# Redesigning a nanobody against a bacterial sulfur reductase

The target is a bacterial sulfur reductase: MPATTVYSVRVSIMSSPATEAGMYAEAWRFIAMALAEPAADSTELISEQPYQPEWLTPALGELATVALDAWQGEHTRLFTFPAVCPPFASPFLEDGMLDGYRAGELERFYGQFDLAIQGLPADYLGTMAEFIGFFLEKDDTSAAADFYREYLADWLDRFCDCLEGHAEFTFYRELAGEIRRQARGLRP

The starting nanobody, numbered sequentially along its chain: QVQLQESGGGLVQAGGSLRLSCAASGTILSLSATGWYRQAPGKEREFVATILSSGKTFYADSVKGRFTISRDNAKNTVYLQMNSLKPEDTAVYYCAVVNRRLDNKQYWGQGTQVTVSS

Backbone model:
Amino acid sequence: MPATTVYSVRVSIMSSPATEAGMYAEAWRFIAMALAEPAADSTELISEQPYQPEWLTPALGELATVALDAWQGEHTRLFTFPAVCPPFASPFLEDGMLDGYRAGELERFYGQFDLAIQGLPADYLGTMAEFIGFFLEKDDTSAAADFYREYLADWLDRFCDCLEGHAEFTFYRELAGEIRRQARGLRP
Amino acid sequence: QVQLQESGGGLVQAGGSLRLSCAASGTILSLSATGWYRQAPGKEREFVATILSSGKTFYADSVKGRFTISRDNAKNTVYLQMNSLKPEDTAVYYCAVVNRRLDNKQYWGQGTQVTVSS
């Protein structure tokens, strides 16, 4: 269990059944995979995921025949410093920083679940998405909603706005909408 | 040197069928992702179907259930079987391929015209 009381979670209202919570877990894992740097096998890996949103078929089918360098170039332009749409909380926060207590909480929290954050800030969206997936897989939707409120709610919509407005591949524009849809499922 | 040659286009009445072929040289389609795209006059190119090296297939919603993509590894050829054709299927059809184990570049054929009359 997390050592901190920041995640003291009152079981309140679940918006969905347990089977829907399991599918939401897979959707957040899909988001994490979709944000990762593409490699030669990325199309196959994405196509093998349990979560397959309807928009994925044309987007992934098209992406599968794009040269990997072109896909990687778009990924780098969007997400790698100096990124057009950095997938981190701090660039979108008013002070440009996640406070030191919250950053430390995230790092300790991730350590409890053996999540690797090597070379990435604690506020990386991909890691946060994996963490939400862990909570939802265990049917702990209250913990997932509290994590969203504490660490994502203040900035995630602005990231999605950026991605939707600047992405040149349909895959990434649709991903912005997917992130919004899944985030709505975590709101009370 | 990768070369793709589409064939099988033509004029067909609505409700009819055509089979397009994309024969490849200089790459191995069983190790590649191969897709069919189409472009009607005045419109942007759109995705039709893809077959992955694993054999898994993807279809655009507008063709799902009517079109089938397949691959013959011995002939190094990908096919698009088009059934129940509609006038809105009228376009130039292109095949595209990426072999991520070879040079990781995208190659296109010259295109083949499909015209569906009402």
């Amino acid at each position: 269990m997390p050592a901190t009381t920041v995640y003291s979670v009152r079981v309140s209202i679940m918006s969905s059944p347990a089977t829907e919570a399991g599918m939401y877990a897979e959707a957040w894992r899909f988001i994490a995979m979709a944000l990762a740097e593409p490699a030669a096998d990325s199309t196959e890996l994405i196509s093998e995921q349990p979560y397959q949103p309807e928009w994925l078929t044309p987007a992934l089918g098209e992406l599968a025949t794009v040269a990997l360098d072109a896909w990687q170039g778009e990924h780098t332009r969007l997400f790698t410093f100096p990124a057009v749409c950095p997938p981190f909380a701090s660039p979108f926060l008013e002070d440009g920083m996640l406070d030191g207590y919250r950053a430390g909480e995230l790092e300790r929290f991730y350590g409890q679940f053996d999540l690797a954050i090597q070379g990435l800030p604690a506020d990386y969206l991909g890691t946060m998405a994996e963490f939400i997936g862990f909570f939802l897989e265990k049917d702990d939707t209250s913990a997932a909603a509290d994590f969203y409120r504490e660490y994502l709610a203040d900035w995630l919509d602005r990231f999605c706005d950026c991605l939707e407005g600047h992405a040149e591949f349909t895959f990434y524009r649709e991903l912005a909408g997917e992130i919004r849809r899944q985030a709505r499922g975590l709101r009370p | 040197q990768v070369q793709l040659q589409e064939s099988g286009g033509g004029l067909v009445q609505a409700g009819g069928s055509l089979r397009l072929s994309c024969a490849a040289s200089g790459t191995i389609l069983s190790l590649s992702a191969t897709g069919w795209y189409r472009q009607a006059p005045g419109k942007e190119r759109e995705f039709v179907a893809t077959i992955l090296s694993s054999g898994k297939t993807f279809y655009a919603d507008s063709v799902k259930g009517r079109f089938t993509i397949s691959r013959d590894n011995a002939k190094n050829t990908v096919y698009l079987q088009m059934n129940s054709l509609k006038p809105e299927d009228t376009a130039v059809y292109y095949c595209a391929v990426v072999n991520r184990r070879l040079d990781n570049k995208q190659y296109w054929g010259q295109g083949t015209q499909v015209t569906v009359s009402s």

All structures and outcomes here are computed rather than measured, so real binding may differ.

## CDR2 and the CDR3 flank

The first mutant combines T50Q in CDR2 with N104R in CDR3, and the modelled interaction gets much weaker. In the starting design, T50 lies against target G61 and hydrogen-bonds to its backbone, while N104 rests on target L68. The mutant cannot be placed reliably, so its contacts are unknown. Either longer side chain might be hard to accommodate, and the starting design remains the incumbent.

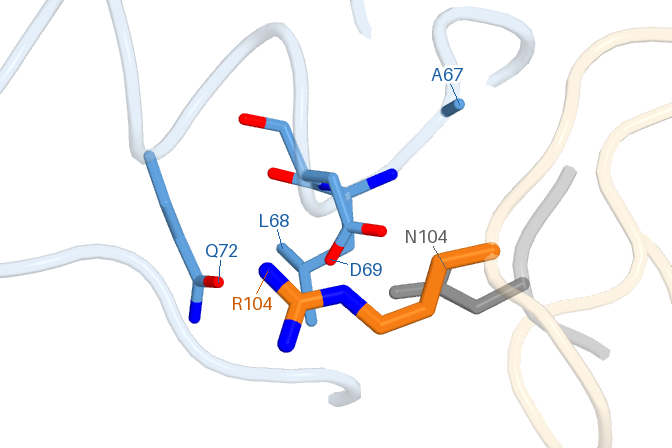
N104R overlaid on the starting pose near target A67, L68, D69 and Q72, with the old side chain gray, the new one orange and the target blue. The close-ups each come from a single predicted structure, whose polar contacts are dashed; the text counts only contacts that most of the models share.

S54N, in CDR2, is strongly favored by the calculation. Serine hydrogen-bonds to target E44, whereas asparagine lies against E44 and hydrogen-bonds to target S47 and E48. Its longer reach and its amide, both donor and acceptor, probably let it span neighboring turns of this polar helix. Binder K56 trades its bond to the target S47 backbone for contact with E48, and binder R100 picks up target L68. S54N is carried forward.

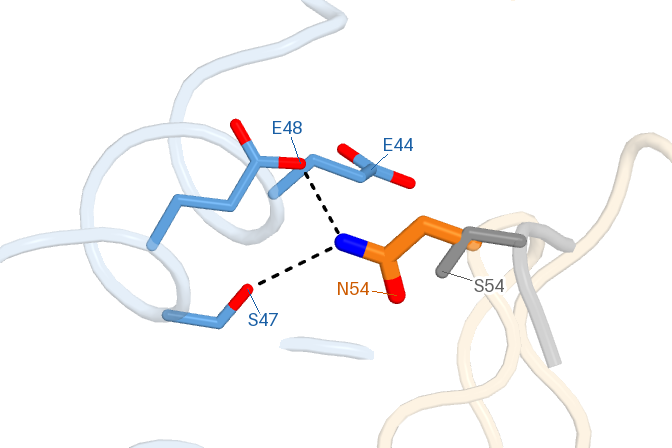
S54N beside target E44, S47 and E48.

Making I28T and A33V in CDR1 together with Q106E in CDR3 greatly weakens the modelled interaction. Position 28 has no lasting contact either way, and V33 adds target T65 to alanine's contact with A64. E106 gives up glutamine's hydrogen bond to the target T65 backbone, settling against V66 and A67 and bonding to the A67 backbone. Glutamate lacks glutamine's donor group, which could explain that shift, but the cost cannot be assigned to any one substitution.

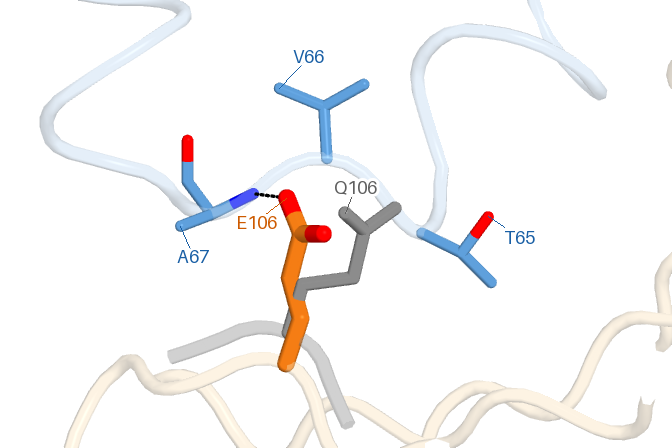
Q106E with target T65, V66 and A67.

The calculation disfavors R101A in CDR3. The arginine only grazes target D41 and E44, and alanine keeps no regular contact. Elsewhere, binder N54 loses its hydrogen bond to target S47, although binder L52 closes on E44. A positive charge near these carboxylates may be useful even without a persistent salt bridge.

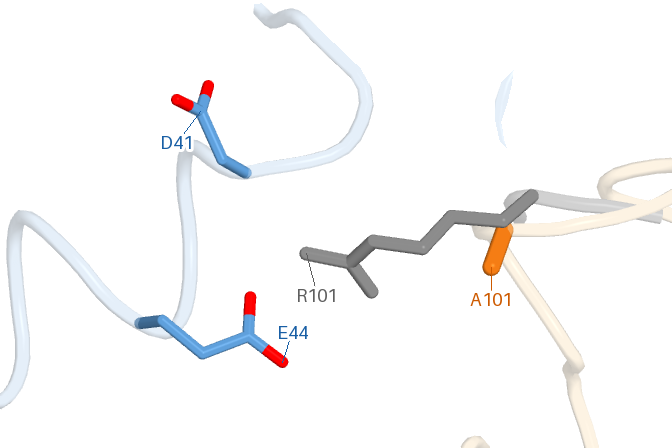
R101A near target D41 and E44.

## Around the acidic helix and target L68

With L52S in CDR2, the modelled interaction becomes much weaker. In the incumbent, the leucine sits at the edge of contact with target T43, E44, S47 and A64, yet the serine mutant has no dependable docking position. Such light contacts hardly explain so large an effect. Leucine's size and shape may fill space between the target helices or support the binder's loop.

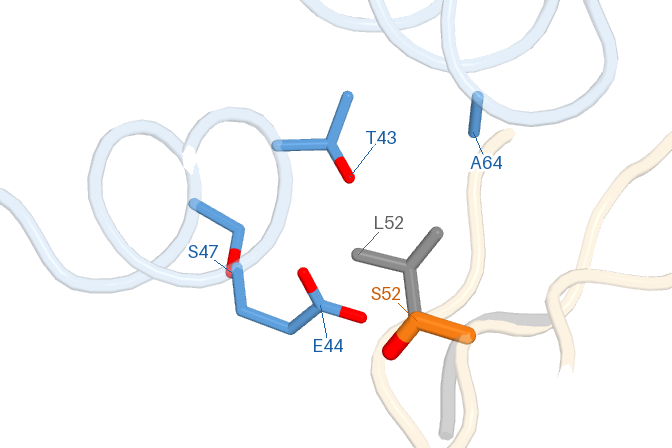
L52S overlaid on the incumbent's pose, with target T43, E44, S47 and A64.

The triple mutant N54R, K56D and Q106E is heavily disfavored by the calculation. It replaces the amide bonded to target S47 and E48, the lysine lying against those same residues, and the glutamine bonded to the target T65 backbone. No trustworthy complex emerges. Aspartate near target E48 could be repelled, but the other substitutions may matter as much.

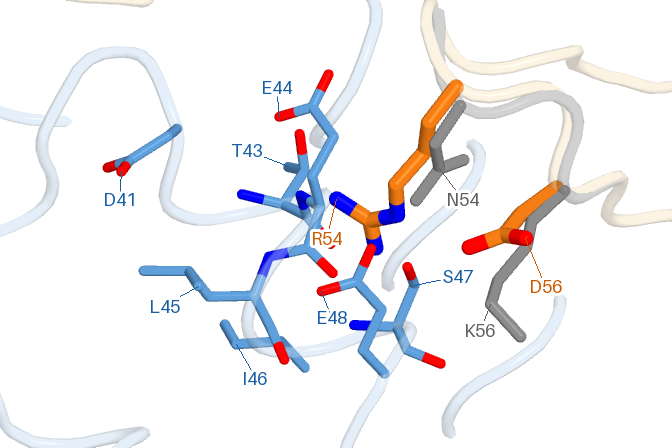
N54R and K56D overlaid on the incumbent's pose, with target D41 and T43 through E48.

S53R and Y59P in CDR2, together with N104D in CDR3, strengthen the modelled interaction. R53 loses serine's hydrogen bond to target E44 and only brushes it. P59 sits against target T57, where tyrosine merely skimmed T57 and P58. D104 keeps the contact with target L68, adds A67, and hydrogen-bonds to the backbone of L68 and D69.

Backbone NH groups at the start of a helix are good partners for a carboxylate, which may outweigh the nearby negative charge of target D69. That is an inference, since no substitution is isolated here. All three join S54N in the incumbent.

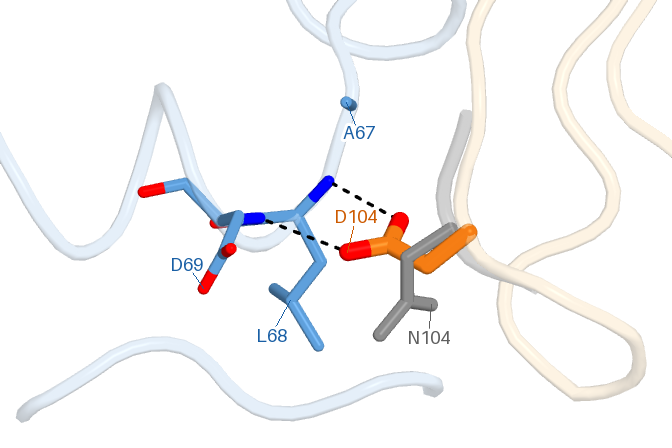
N104D beside target A67, L68 and D69.

D103T, next door in CDR3, makes the modelled interaction far weaker. Neither aspartate nor threonine stays in touch with the target, so the contacts do not explain this. An effect on the loop's conformation is possible.

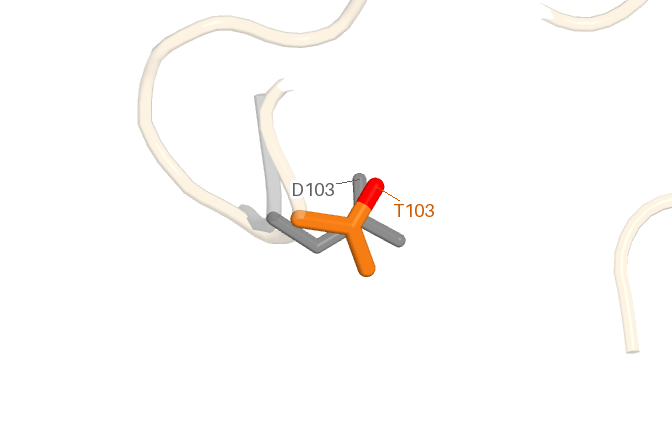
D103T, with no target residue close enough to be drawn.

## The helical face and the center of CDR3

The CDR2 pair T57L and F58L is favored by the calculation. Binder position 57 makes no sustained contact before or after. At position 58, leucine keeps phenylalanine's packing against target T57, L60 and G61 but no longer reaches S47. A smaller hydrophobic side chain may fit this helix face more comfortably, or L57 may help indirectly; the contacts do not settle it. Both substitutions are kept.

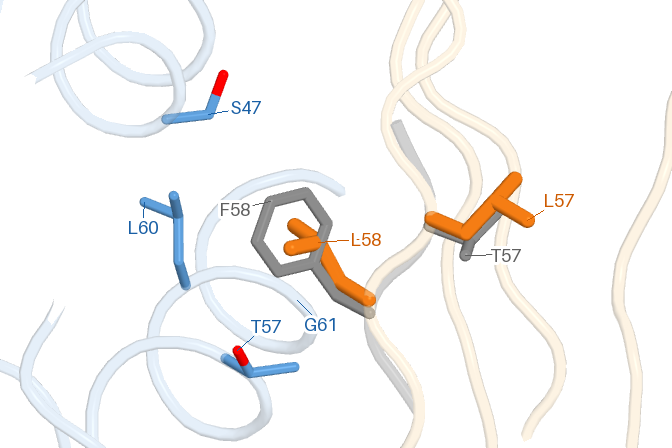
Binder F58L and T57L with target S47, T57, L60 and G61.

When L52F, N54K and L58I are combined, the modelled interaction weakens sharply. In the incumbent, L52 now rests on target T43, N54 bonds to target S47 and E48, and L58 covers the patch around target G61. The mutant's placement is too uncertain to read new contacts. A bulky ring, the loss of the amide, or branching closer to the backbone could each disturb the fit.

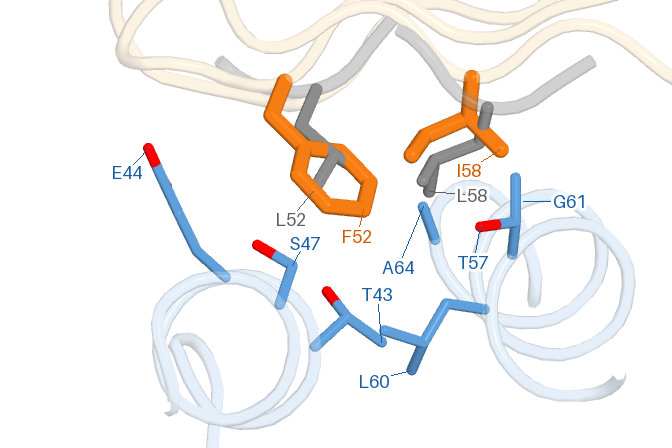
L52F and L58I among target T43, E44, S47, T57, L60, G61 and A64.

The calculation strongly disfavors L52I with R100V and Q106F. Binder R100 is extensively engaged: it lies against target A40, A64, L68 and W71, and hydrogen-bonds to T43 and the backbone of L63, A64 and V66. Valine has neither the reach nor the donors for this, and phenylalanine cannot reproduce the bond from Q106 to target T65. Those are plausible costs, alongside a reshaped side chain at target T43, but there is no convincing complex to check them against.

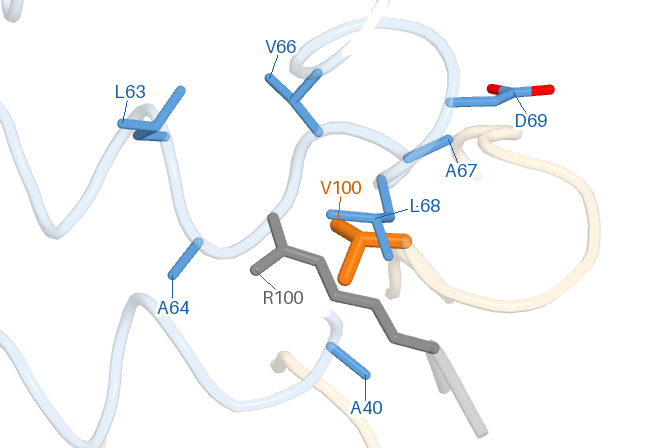
R100V overlaid on the incumbent's pose, with target A40, L63, A64 and V66 through D69.

N54Y plus P59Q also gives a much weaker modelled interaction. Tyrosine replaces the compact amide bonded to target S47 and E48, and glutamine replaces the proline resting on target T57. The prediction settles on no clear arrangement. The ring may be too large for the asparagine's site, or removing proline may loosen the end of CDR2.

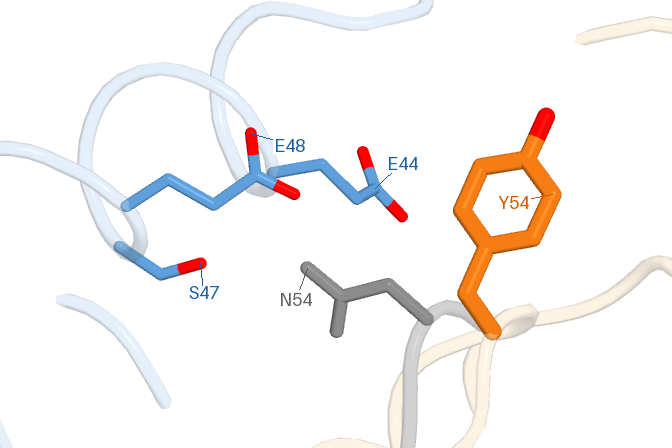
N54Y with target E44, S47 and E48.

A mutant carrying G35L, P59M and R100I is disfavored by a wide margin in the calculation. Binder G35, in CDR1, only just reaches target T65, and leucine adds bulk where there may be little room. The mutant also gives up the proline on target T57 and the arginine's hydrogen-bonding group, which isoleucine cannot mimic. Its docking is unreliable, and the effects cannot be separated.

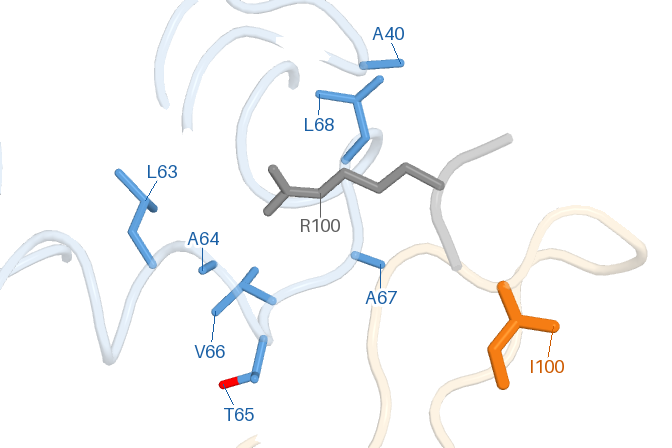
R100I overlaid on the incumbent's pose, with target A40 and L63 through L68.

Together, L58S, R100F and R101K leave the modelled interaction far weaker, with no well-defined complex. Serine offers little of the hydrophobic surface that L58 presents to target T57, L60 and G61. Lysine keeps the charge of R101, which now leans on target A40. Phenylalanine keeps bulk at position 100 but cannot donate to backbone carbonyls. Losing R100 is again a reasonable suspect, though it is not changed alone.

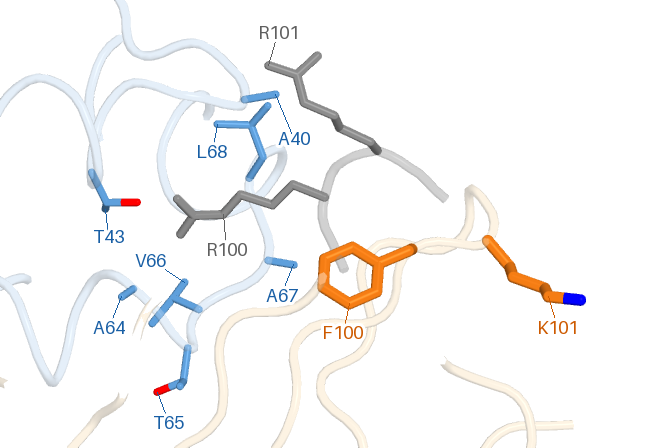
R100F and R101K overlaid on the incumbent's pose, with target A40, T43 and A64 through L68.

The combination L58F, P59Y and V98T is strongly disfavored by the calculation. The first two restore starting residues: F58 touches the same target residues as leucine, while Y59 only skims target T57 and P58. In CDR3, V98 lies across target T65, V66 and A67; threonine keeps only T65 and adds a hydrogen bond to the A64 backbone.

Binder D104 also shifts, losing target A67 and bonding to L68 through its backbone instead of its side chain. A hydroxyl at position 98 may be a poor exchange for nonpolar packing, but the reversions could contribute too.

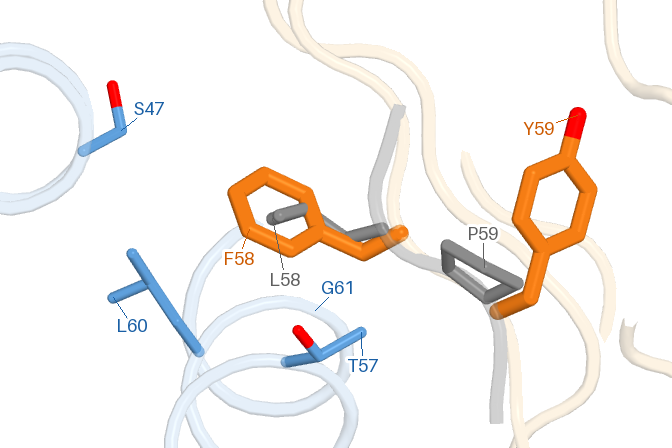
L58F and P59Y with target S47, T57, L60 and G61.

## The contacts at target T43 and D69

Pairing L52T with D104W makes the modelled interaction much weaker. Threonine shortens the side chain that meets target T43, and tryptophan puts a large ring in place of the carboxylate bonded to the backbone of target L68 and D69. Either could be costly, and the mutant cannot be positioned with enough certainty to say more.

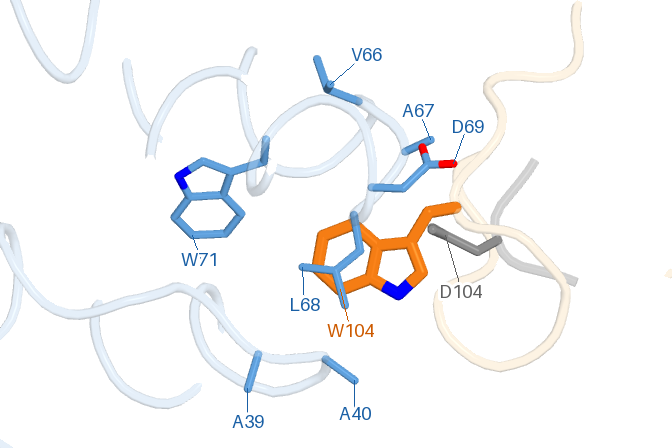
D104W overlaid on the incumbent's pose, with target A39, A40, V66 through D69 and W71.

L52H on its own is disfavored by the calculation. Histidine keeps leucine's contact with target T43, adds a hydrogen bond to it and reaches E44. Binder T50, R53 and K56 gain contacts as well. However, binder N54 loses its packing on target E44 and its bond to E48, and framework Y37 loses its bond to the target E62 backbone. The new interactions seem to come at the expense of more useful ones.

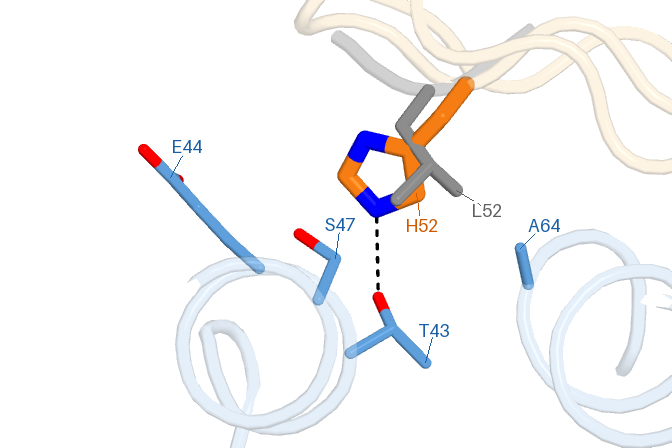
L52H with target T43, E44, S47 and A64.

## The whole interface

The best design is the incumbent established by T57L and F58L, which also carries S53R, S54N, Y59P and N104D. Its interface is predicted with confidence, and its modelled interaction is much stronger than the starting design's.

Its sequence is: QVQLQESGGGLVQAGGSLRLSCAASGTILSLSATGWYRQAPGKEREFVATILRNGKLLPADSVKGRFTISRDNAKNTVYLQMNSLKPEDTAVYYCAVVNRRLDDKQYWGQGTQVTVSS

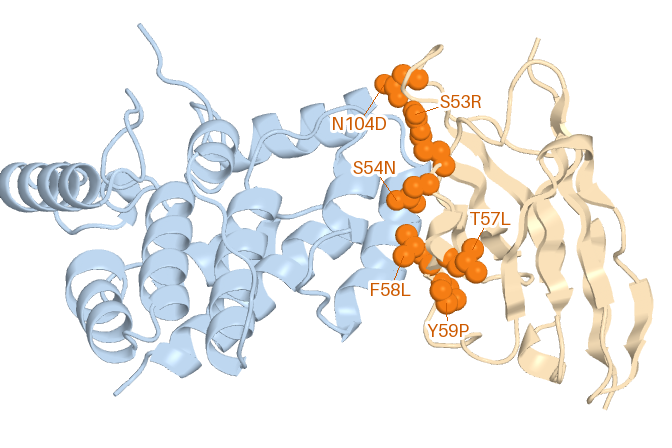
The final complex, with the target pale blue, the binder pale orange and the side chains that differ from the start as orange spheres.

Along the target's acidic helix, the predictions favor asparagine at binder position 54, bonded to target S47 and E48; this is the only gain traced to a single substitution. They prefer leucine at 52 to serine or histidine, and arginine at 101 to alanine. Against target T57 through E62, the favored design presents hydrophobic L58 and P59, each introduced alongside other substitutions, as well as the original F47 and backbone hydrogen bonds from Y37 and T50.

In CDR3, the predictions favor side chains that satisfy the target's exposed backbone: arginine at 100 reaching target L63, A64 and V66, glutamine at 106 for T65, and aspartate at 104 for L68 and D69. Nonpolar V98 packs alongside them, and binder D103 is preferred to threonine despite having no lasting contact.

The calculation disfavors mutants that put hydrophobic residues at binder position 100, large ones at 54 or 104, or acids at 56 or 106, although all of that evidence comes from combined substitutions. Extra contacts alone are a poor guide, since several mutants gain some while disturbing existing hydrogen bonds and are predicted to bind more weakly.